The target is a DUF4258 domain-containing protein from a Chloroflexota bacterium. Its binding site spans helix, strand and loop residues, and the binder is a 114-residue nanobody.

Target sequence: MLDNVDDRPVIWDRANRKHIEKDHPERGITVAEVEDAMTDSTREEVPDRKREGYWLVRGRTAAGRRLLVAWVEYRNGRYPVHAHVIGRRGK

Starting nanobody: QVQLVESGGGLVQAGGSLRLSCAASGSISSFAALGWYRQAPGKQRELVAAIIGGSSIDYADSVKGRFTLSRDNAKNTVYLQMNSLKPEDTAVYYCNVKGNRDYWGQGTQVTVSS

The site includes a loop from Lys50 to Tyr54, strand residues Val72, Tyr74, Tyr79 and Val81, and helix residues Ala15, Asn16 and His19. Numbering is sequential along each chain, not an antibody scheme. All structures and binding outcomes here are computed predictions, not measurements.

## Trial 1: Position 33

Problem: Binder alanine 33, in the first binding loop (CDR1), has no steady target contact. How does mutating it to valine change predicted affinity?

Solution: It probably raises it, and this variant becomes the reference, the best design so far, on which later mutations build. Val33 rests against target Tyr74, so its extra methyl groups likely fill a gap beside the ring.

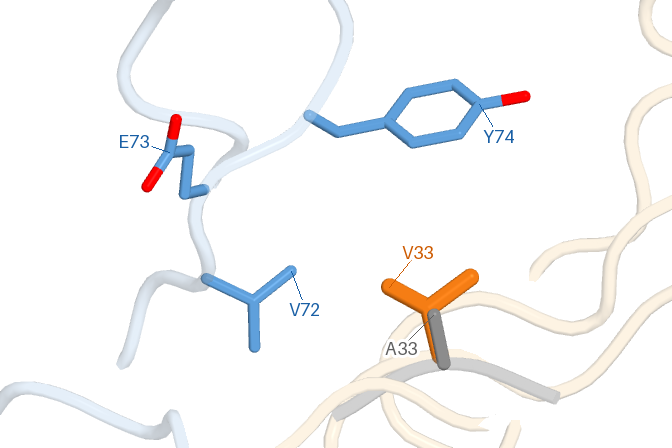
Alanine 33 (gray) to valine (orange), with target Val72, Glu73 and Tyr74 (blue). Here and below, any dashes link polar atoms that lie close in one sampled model; the text counts only contacts that most of the models share.

## Trial 2: Position 58

Problem: Binder Asp58, in CDR2, touches and hydrogen-bonds to target Tyr74, forms a salt bridge with Arg75 and lies near the like-charged Asp13. With aspartate 58 mutated to tyrosine, does the design retain less predicted affinity than the reference?

Solution: Yes, far less. The binder sits differently, with Tyr58 against target Arg14, Ala15 and Lys18. The aspartate's polar contacts probably help fix the original orientation.

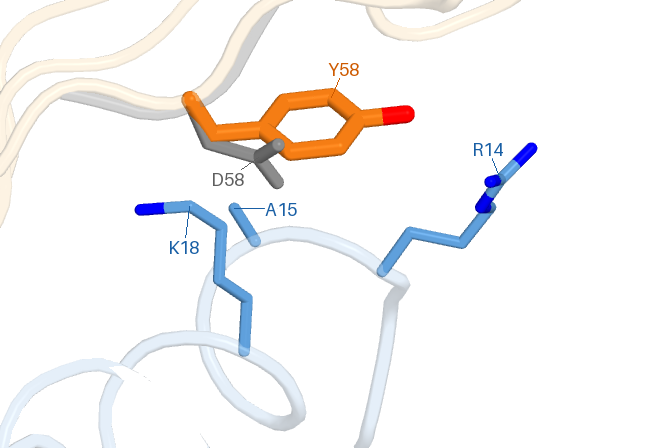
Aspartate 58 to tyrosine, with the earlier binder overlaid on the new pose near target Arg14, Ala15 and Lys18.

## Trial 3: Position 32

Problem: Binder Ala32, in CDR1, shares a backbone hydrogen bond with target Glu52 and nestles against target Gly53, Tyr54 and Val72. Does predicted binding survive alanine 32 to tyrosine intact?

Solution: No, it weakens sharply, and no reliable binding arrangement emerges. A space that suits a methyl group probably cannot take a ring.

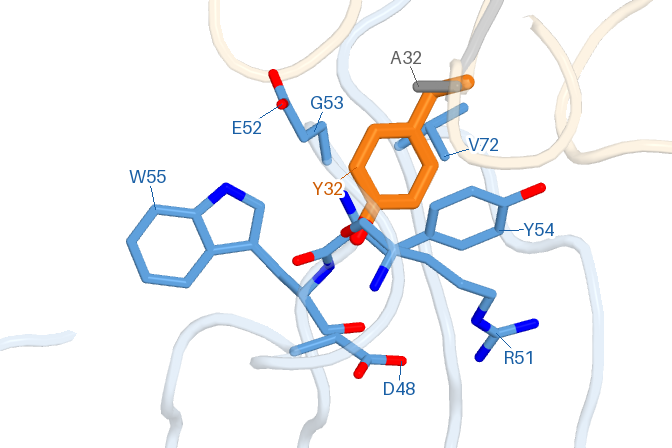
Alanine 32 to tyrosine, overlaid on the reference pose near target Glu52, Gly53, Tyr54 and Val72.

## Trial 4: Position 31

Problem: Binder Phe31, in CDR1, lies against target Glu52. How does phenylalanine 31 to histidine change predicted affinity?

Solution: It probably lowers it greatly, leaving the binder's placement uncertain. The larger, less polar phenyl ring may support the loop's shape, though its contact alone does not explain such a loss.

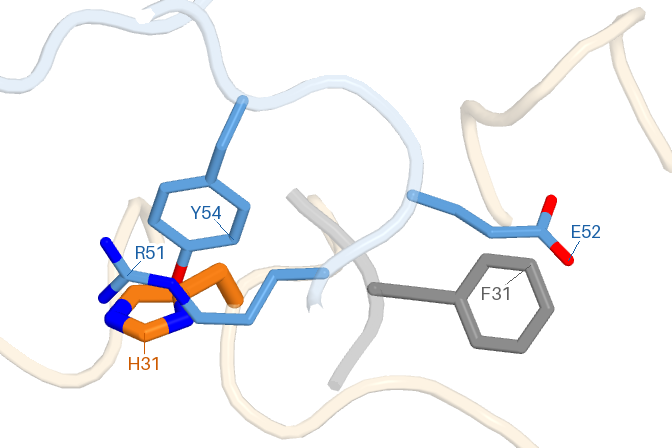
Phenylalanine 31 to histidine, overlaid on the reference pose near target Arg51, Glu52 and Tyr54.

## Trial 5: Position 32

Problem: Binder Ala32 touches the target's Glu52 loop and Val72. Does the alanine 32 to arginine variant retain less predicted affinity than the reference?

Solution: Yes, much less, and it cannot be placed with confidence. Arginine could in principle pair with Glu52, but it fares like tyrosine, suggesting that size is the obstacle.

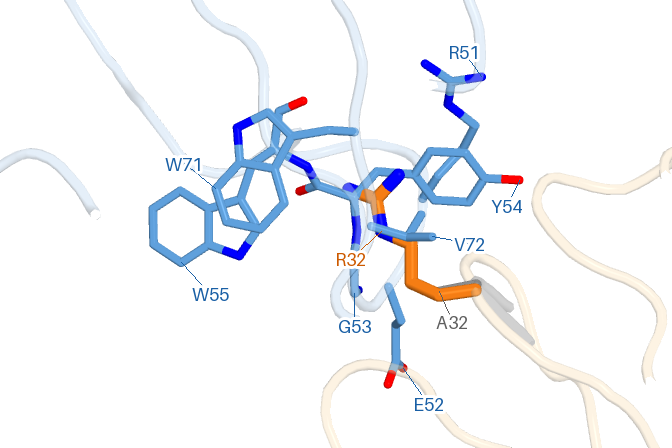
Alanine 32 to arginine, overlaid on the reference pose near target Glu52, Tyr54 and Val72.

## Trial 6: Position 53

Problem: Binder Gly53, in CDR2, hydrogen-bonds through its backbone to target Tyr54. Does modelled binding survive glycine 53 to alanine intact?

Solution: No, it weakens, although Ala53 touches target Tyr54 and Val81. Glycine permits tight approaches and unusual backbone angles, either of which may matter more than added packing.

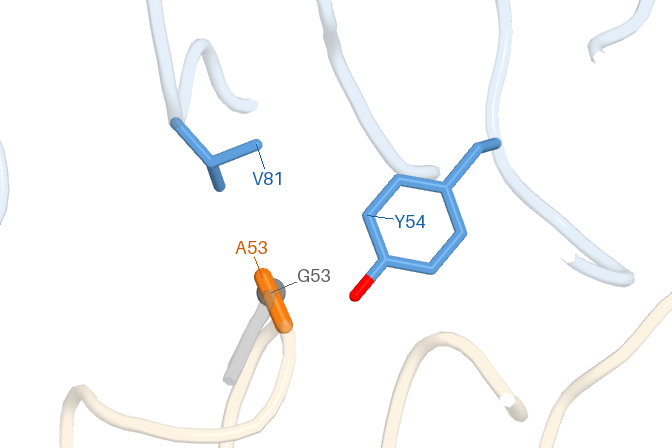
Glycine 53 to alanine, with target Tyr54 and Val81.

## Trial 7: Position 53

Problem: Binder Gly53 meets target Tyr54 through its backbone. How does glycine 53 to leucine change predicted affinity?

Solution: It probably lowers it steeply. No dependable complex emerges, consistent with a larger side chain crowding this spot more than alanine does.

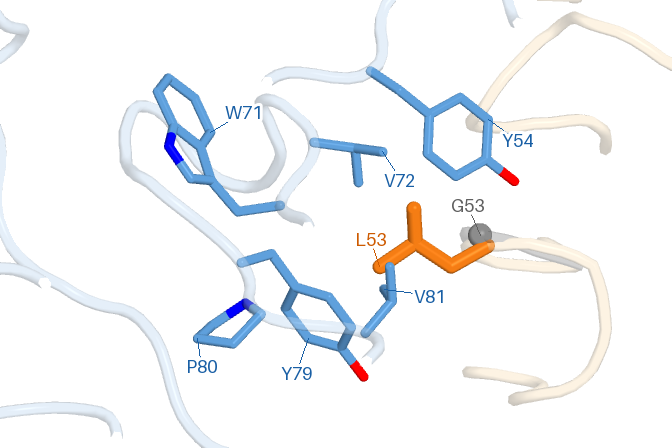
Glycine 53 to leucine, overlaid on the reference pose near target Tyr54, Val72 and Val81.

## Trial 8: Position 58

Problem: Binder Asp58 engages target Tyr74 and Arg75. Does the aspartate 58 to asparagine variant retain less predicted affinity than the reference?

Solution: Yes, far less. Asn58 instead hydrogen-bonds to the target's Ala15 backbone and touches Lys18. Binder Ser30 loses its packing against target Arg51, and binder Asn100 its bond to target Gly53. Asparagine is similar in size but neutral, so the charge probably matters.

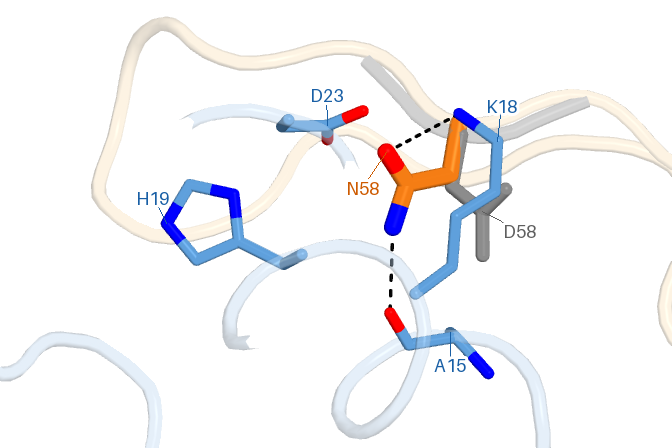
Aspartate 58 to asparagine, with the earlier binder overlaid on the new pose near target Ala15 and Lys18.

## Trial 9: Position 53

Problem: Binder Gly53 bonds to target Tyr54. Does predicted binding survive glycine 53 to asparagine intact?

Solution: No, it weakens greatly. Asn53 hydrogen-bonds to target Tyr54 and touches Val81, but binder Ser30, Ser56 and Asn100 all lose packing contacts. Accommodating the side chain seems to disturb the wider interface.

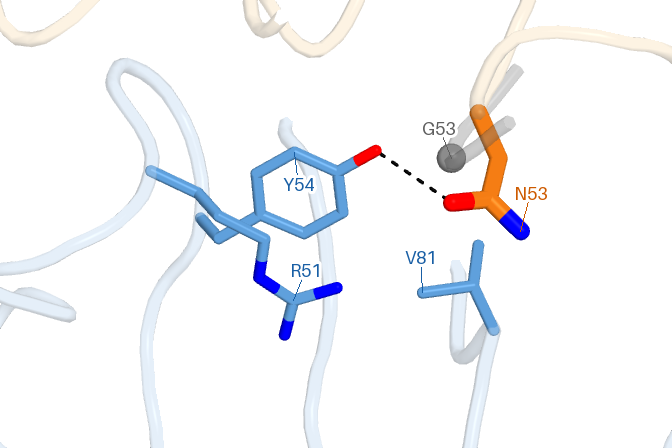
Glycine 53 to asparagine, with target Arg51, Tyr54 and Val81.

## Trial 10: Position 50

Problem: Binder Ala50, in CDR2, touches target Tyr74. How does alanine 50 to glycine change predicted affinity?

Solution: It probably lowers it sharply, and the complex becomes uncertain. Removing the methyl group likely costs packing against Tyr74 and may loosen the binder's backbone.

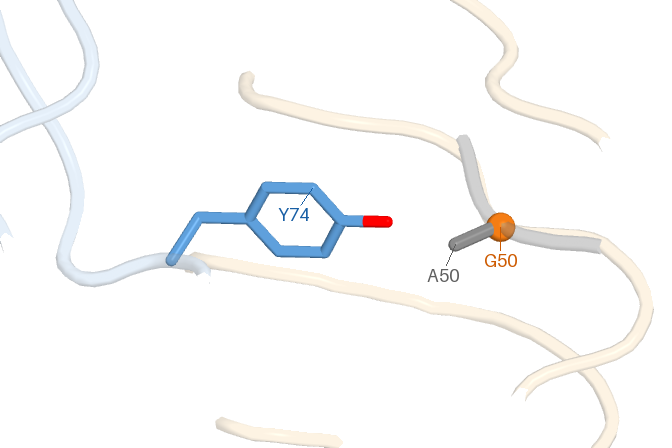
Alanine 50 to glycine, overlaid on the reference pose near target Tyr74.

## Trial 11: Position 98

Problem: Binder Lys98, in CDR3, only grazes target Glu52. Does the lysine 98 to proline variant retain less predicted affinity than the reference?

Solution: Yes, much less. Pro98 makes no consistent contact, and CDR1 loses packing against target Arg51 and Glu52, along with the backbone bond from binder Ala32. Proline restricts the backbone and lacks an amide hydrogen, so it may distort the neighbouring loops.

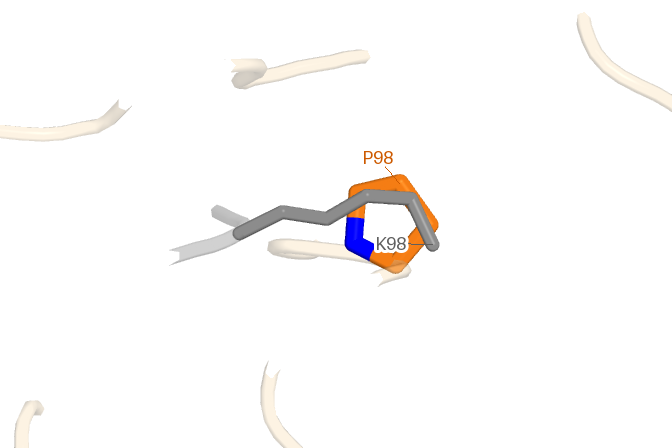
Lysine 98 to proline, with the earlier binder overlaid on the new pose and no target residue close enough to draw.

## Trial 12: Position 55

Problem: Binder Ser55, in CDR2, touches target His19. Does predicted binding survive serine 55 to glutamine intact?

Solution: Yes, it is about the same, and the reference keeps serine. Gln55 adds hydrogen bonds to target His19 and the Val81 backbone. The cost of immobilising a flexible side chain and stripping its water may cancel their benefit.

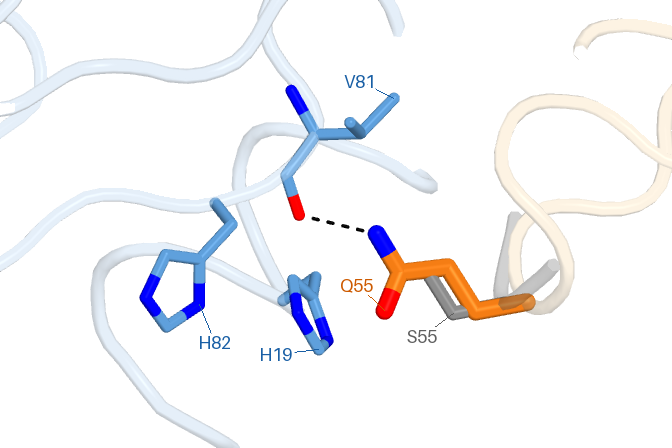
Serine 55 to glutamine, with target His19, Val81 and His82.

## Trial 13: Position 56

Problem: Binder Ser56, in CDR2, lies against target Ala15 and Tyr79. How does serine 56 to isoleucine change predicted affinity?

Solution: It probably raises it greatly, and Ile56 joins Val33 in the reference. It keeps both contacts and reaches target Asn16, His19 and Val81. Binder Gly54 also regains a backbone bond to target Tyr54 seen in the starting design. The branched hydrocarbon likely buries a largely nonpolar patch between helix and strand.

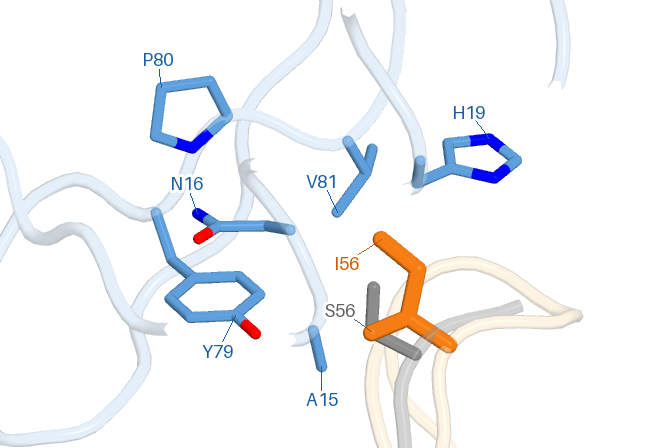
Serine 56 to isoleucine, with target Ala15, Asn16, His19, Tyr79 and Val81.

## Trial 14: Position 53

Problem: Binder Gly53 still bonds to target Tyr54. Does the glycine 53 to isoleucine variant retain less predicted affinity than the new reference?

Solution: Yes, far less, with no trustworthy placement. The side chain that suits position 56 probably has no room here.

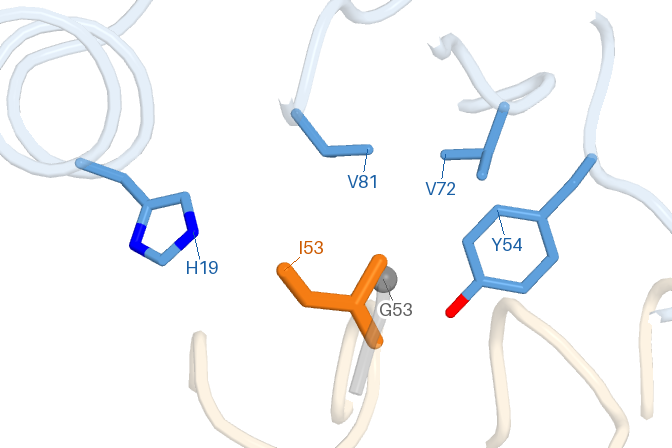
Glycine 53 to isoleucine, with target His19, Tyr54, Val72 and Val81.

## Trial 15: Position 53

Problem: Binder Gly53 offers target Tyr54 a backbone hydrogen bond. Does modelled binding survive glycine 53 to glutamate intact?

Solution: No, it weakens severely. Glu53 forms a salt bridge with target Arg51, hydrogen-bonds to His19 and touches Tyr54 and Val81. However, binder Ser30 and Gly54 lose their contacts, which apparently outweighs these gains.

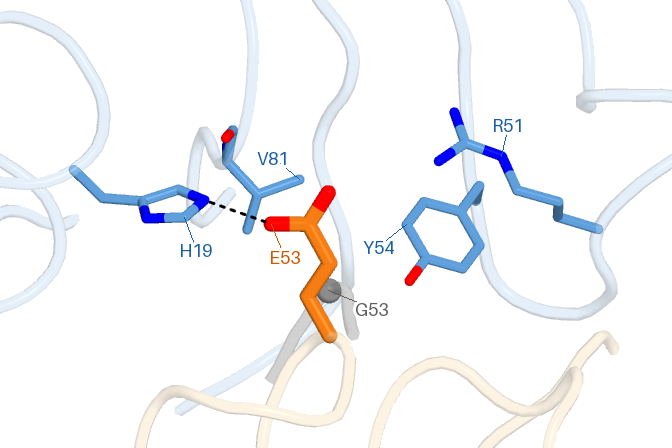
Glycine 53 to glutamate, with target His19, Arg51, Tyr54 and Val81.

## Trial 16: Position 52

Problem: Binder Ile52, in CDR2, sits against target Tyr74 and Tyr79. How does isoleucine 52 to tyrosine change predicted affinity?

Solution: It probably lowers it greatly, and the binder finds no convincing position. Another long, rigid ring likely fits poorly against these tyrosines.

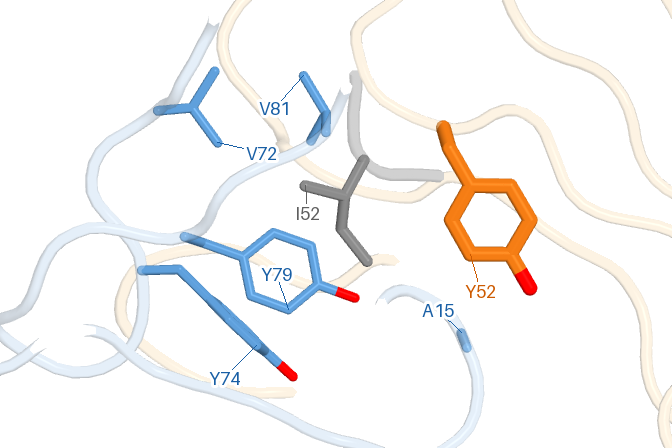
Isoleucine 52 to tyrosine, with target Val72, Tyr74, Tyr79 and Val81.

## Trial 17: Position 30

Problem: Binder Ser30, in CDR1, touches target Arg51 and shares a backbone hydrogen bond with Glu52. Does the serine 30 to leucine variant retain less predicted affinity than the reference?

Solution: No, it retains about the same, and serine stays. Leu30 loses the Arg51 contact but keeps the bond, suggesting that the backbone matters most here.

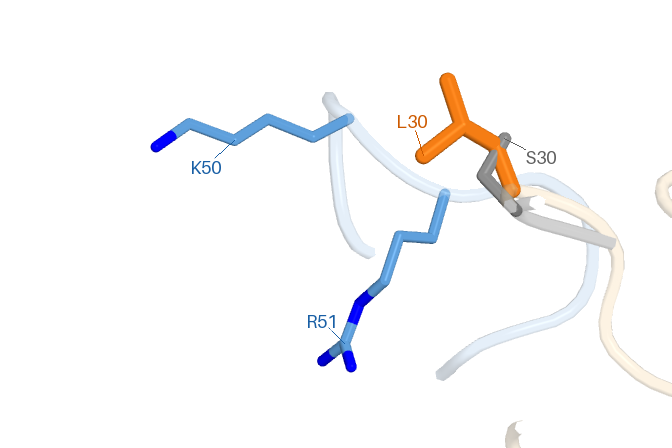
Serine 30 to leucine, with target Lys50 and Arg51.

## Trial 18: Position 33

Problem: Binder Val33 rests against target Tyr74. Does predicted binding survive valine 33 to aspartate intact?

Solution: No, it weakens drastically, leaving no clear binding arrangement. Burying a charge against the ring is probably costly where a nonpolar group fits well.

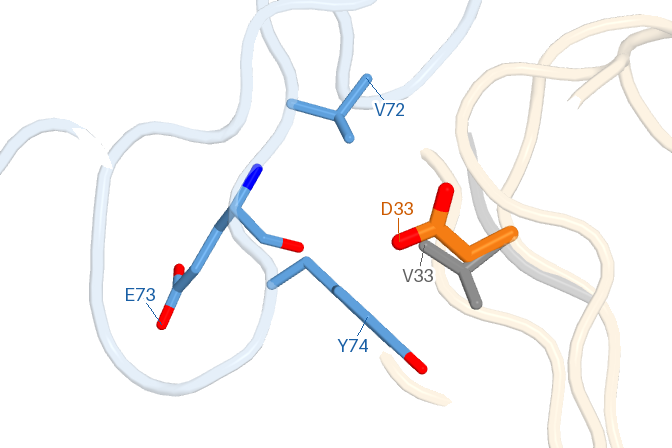
Valine 33 to aspartate, overlaid on the reference pose near target Val72, Glu73 and Tyr74.

## What this target wants

The best design carries alanine 33 to valine and serine 56 to isoleucine. It is predicted to bind far better than the start, with a confidently modelled interface.

Final nanobody: QVQLVESGGGLVQAGGSLRLSCAASGSISSFAVLGWYRQAPGKQRELVAAIIGGSIIDYADSVKGRFTLSRDNAKNTVYLQMNSLKPEDTAVYYCNVKGNRDYWGQGTQVTVSS

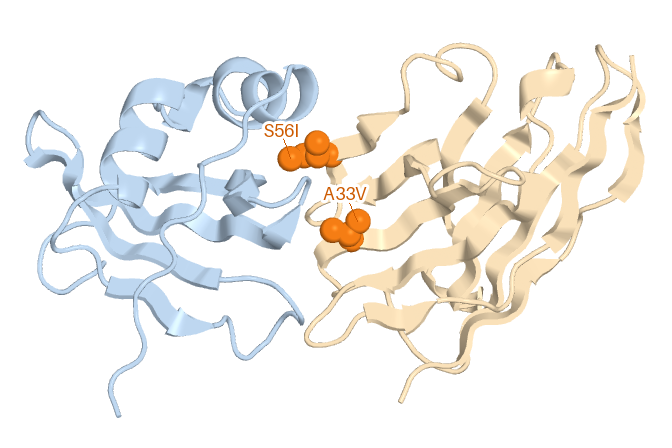
The final complex, with the target pale blue, the binder pale orange, and binder Val33 and Ile56 as orange spheres.

The predictions favor aliphatic side chains against the target's Tyr74 and Tyr79: binder Val33, Ala50, Ile52 and Ile56, the last also reaching the helix. They favor aspartate at binder position 58, paired with target Tyr74 and Arg75.

Along the target's Glu52 loop, they favor close backbone hydrogen bonding from binder Ser30, Ala32, Gly53, Gly54 and Asn100, with Phe31 alongside. That means keeping position 32 small and position 53 glycine, while positions 30 and 55 each tolerate the one substitution tried.

The predictions argue against aspartate at binder position 33, glycine at 50, tyrosine at 52, proline at 98, and new contacts gained at the expense of the existing interface.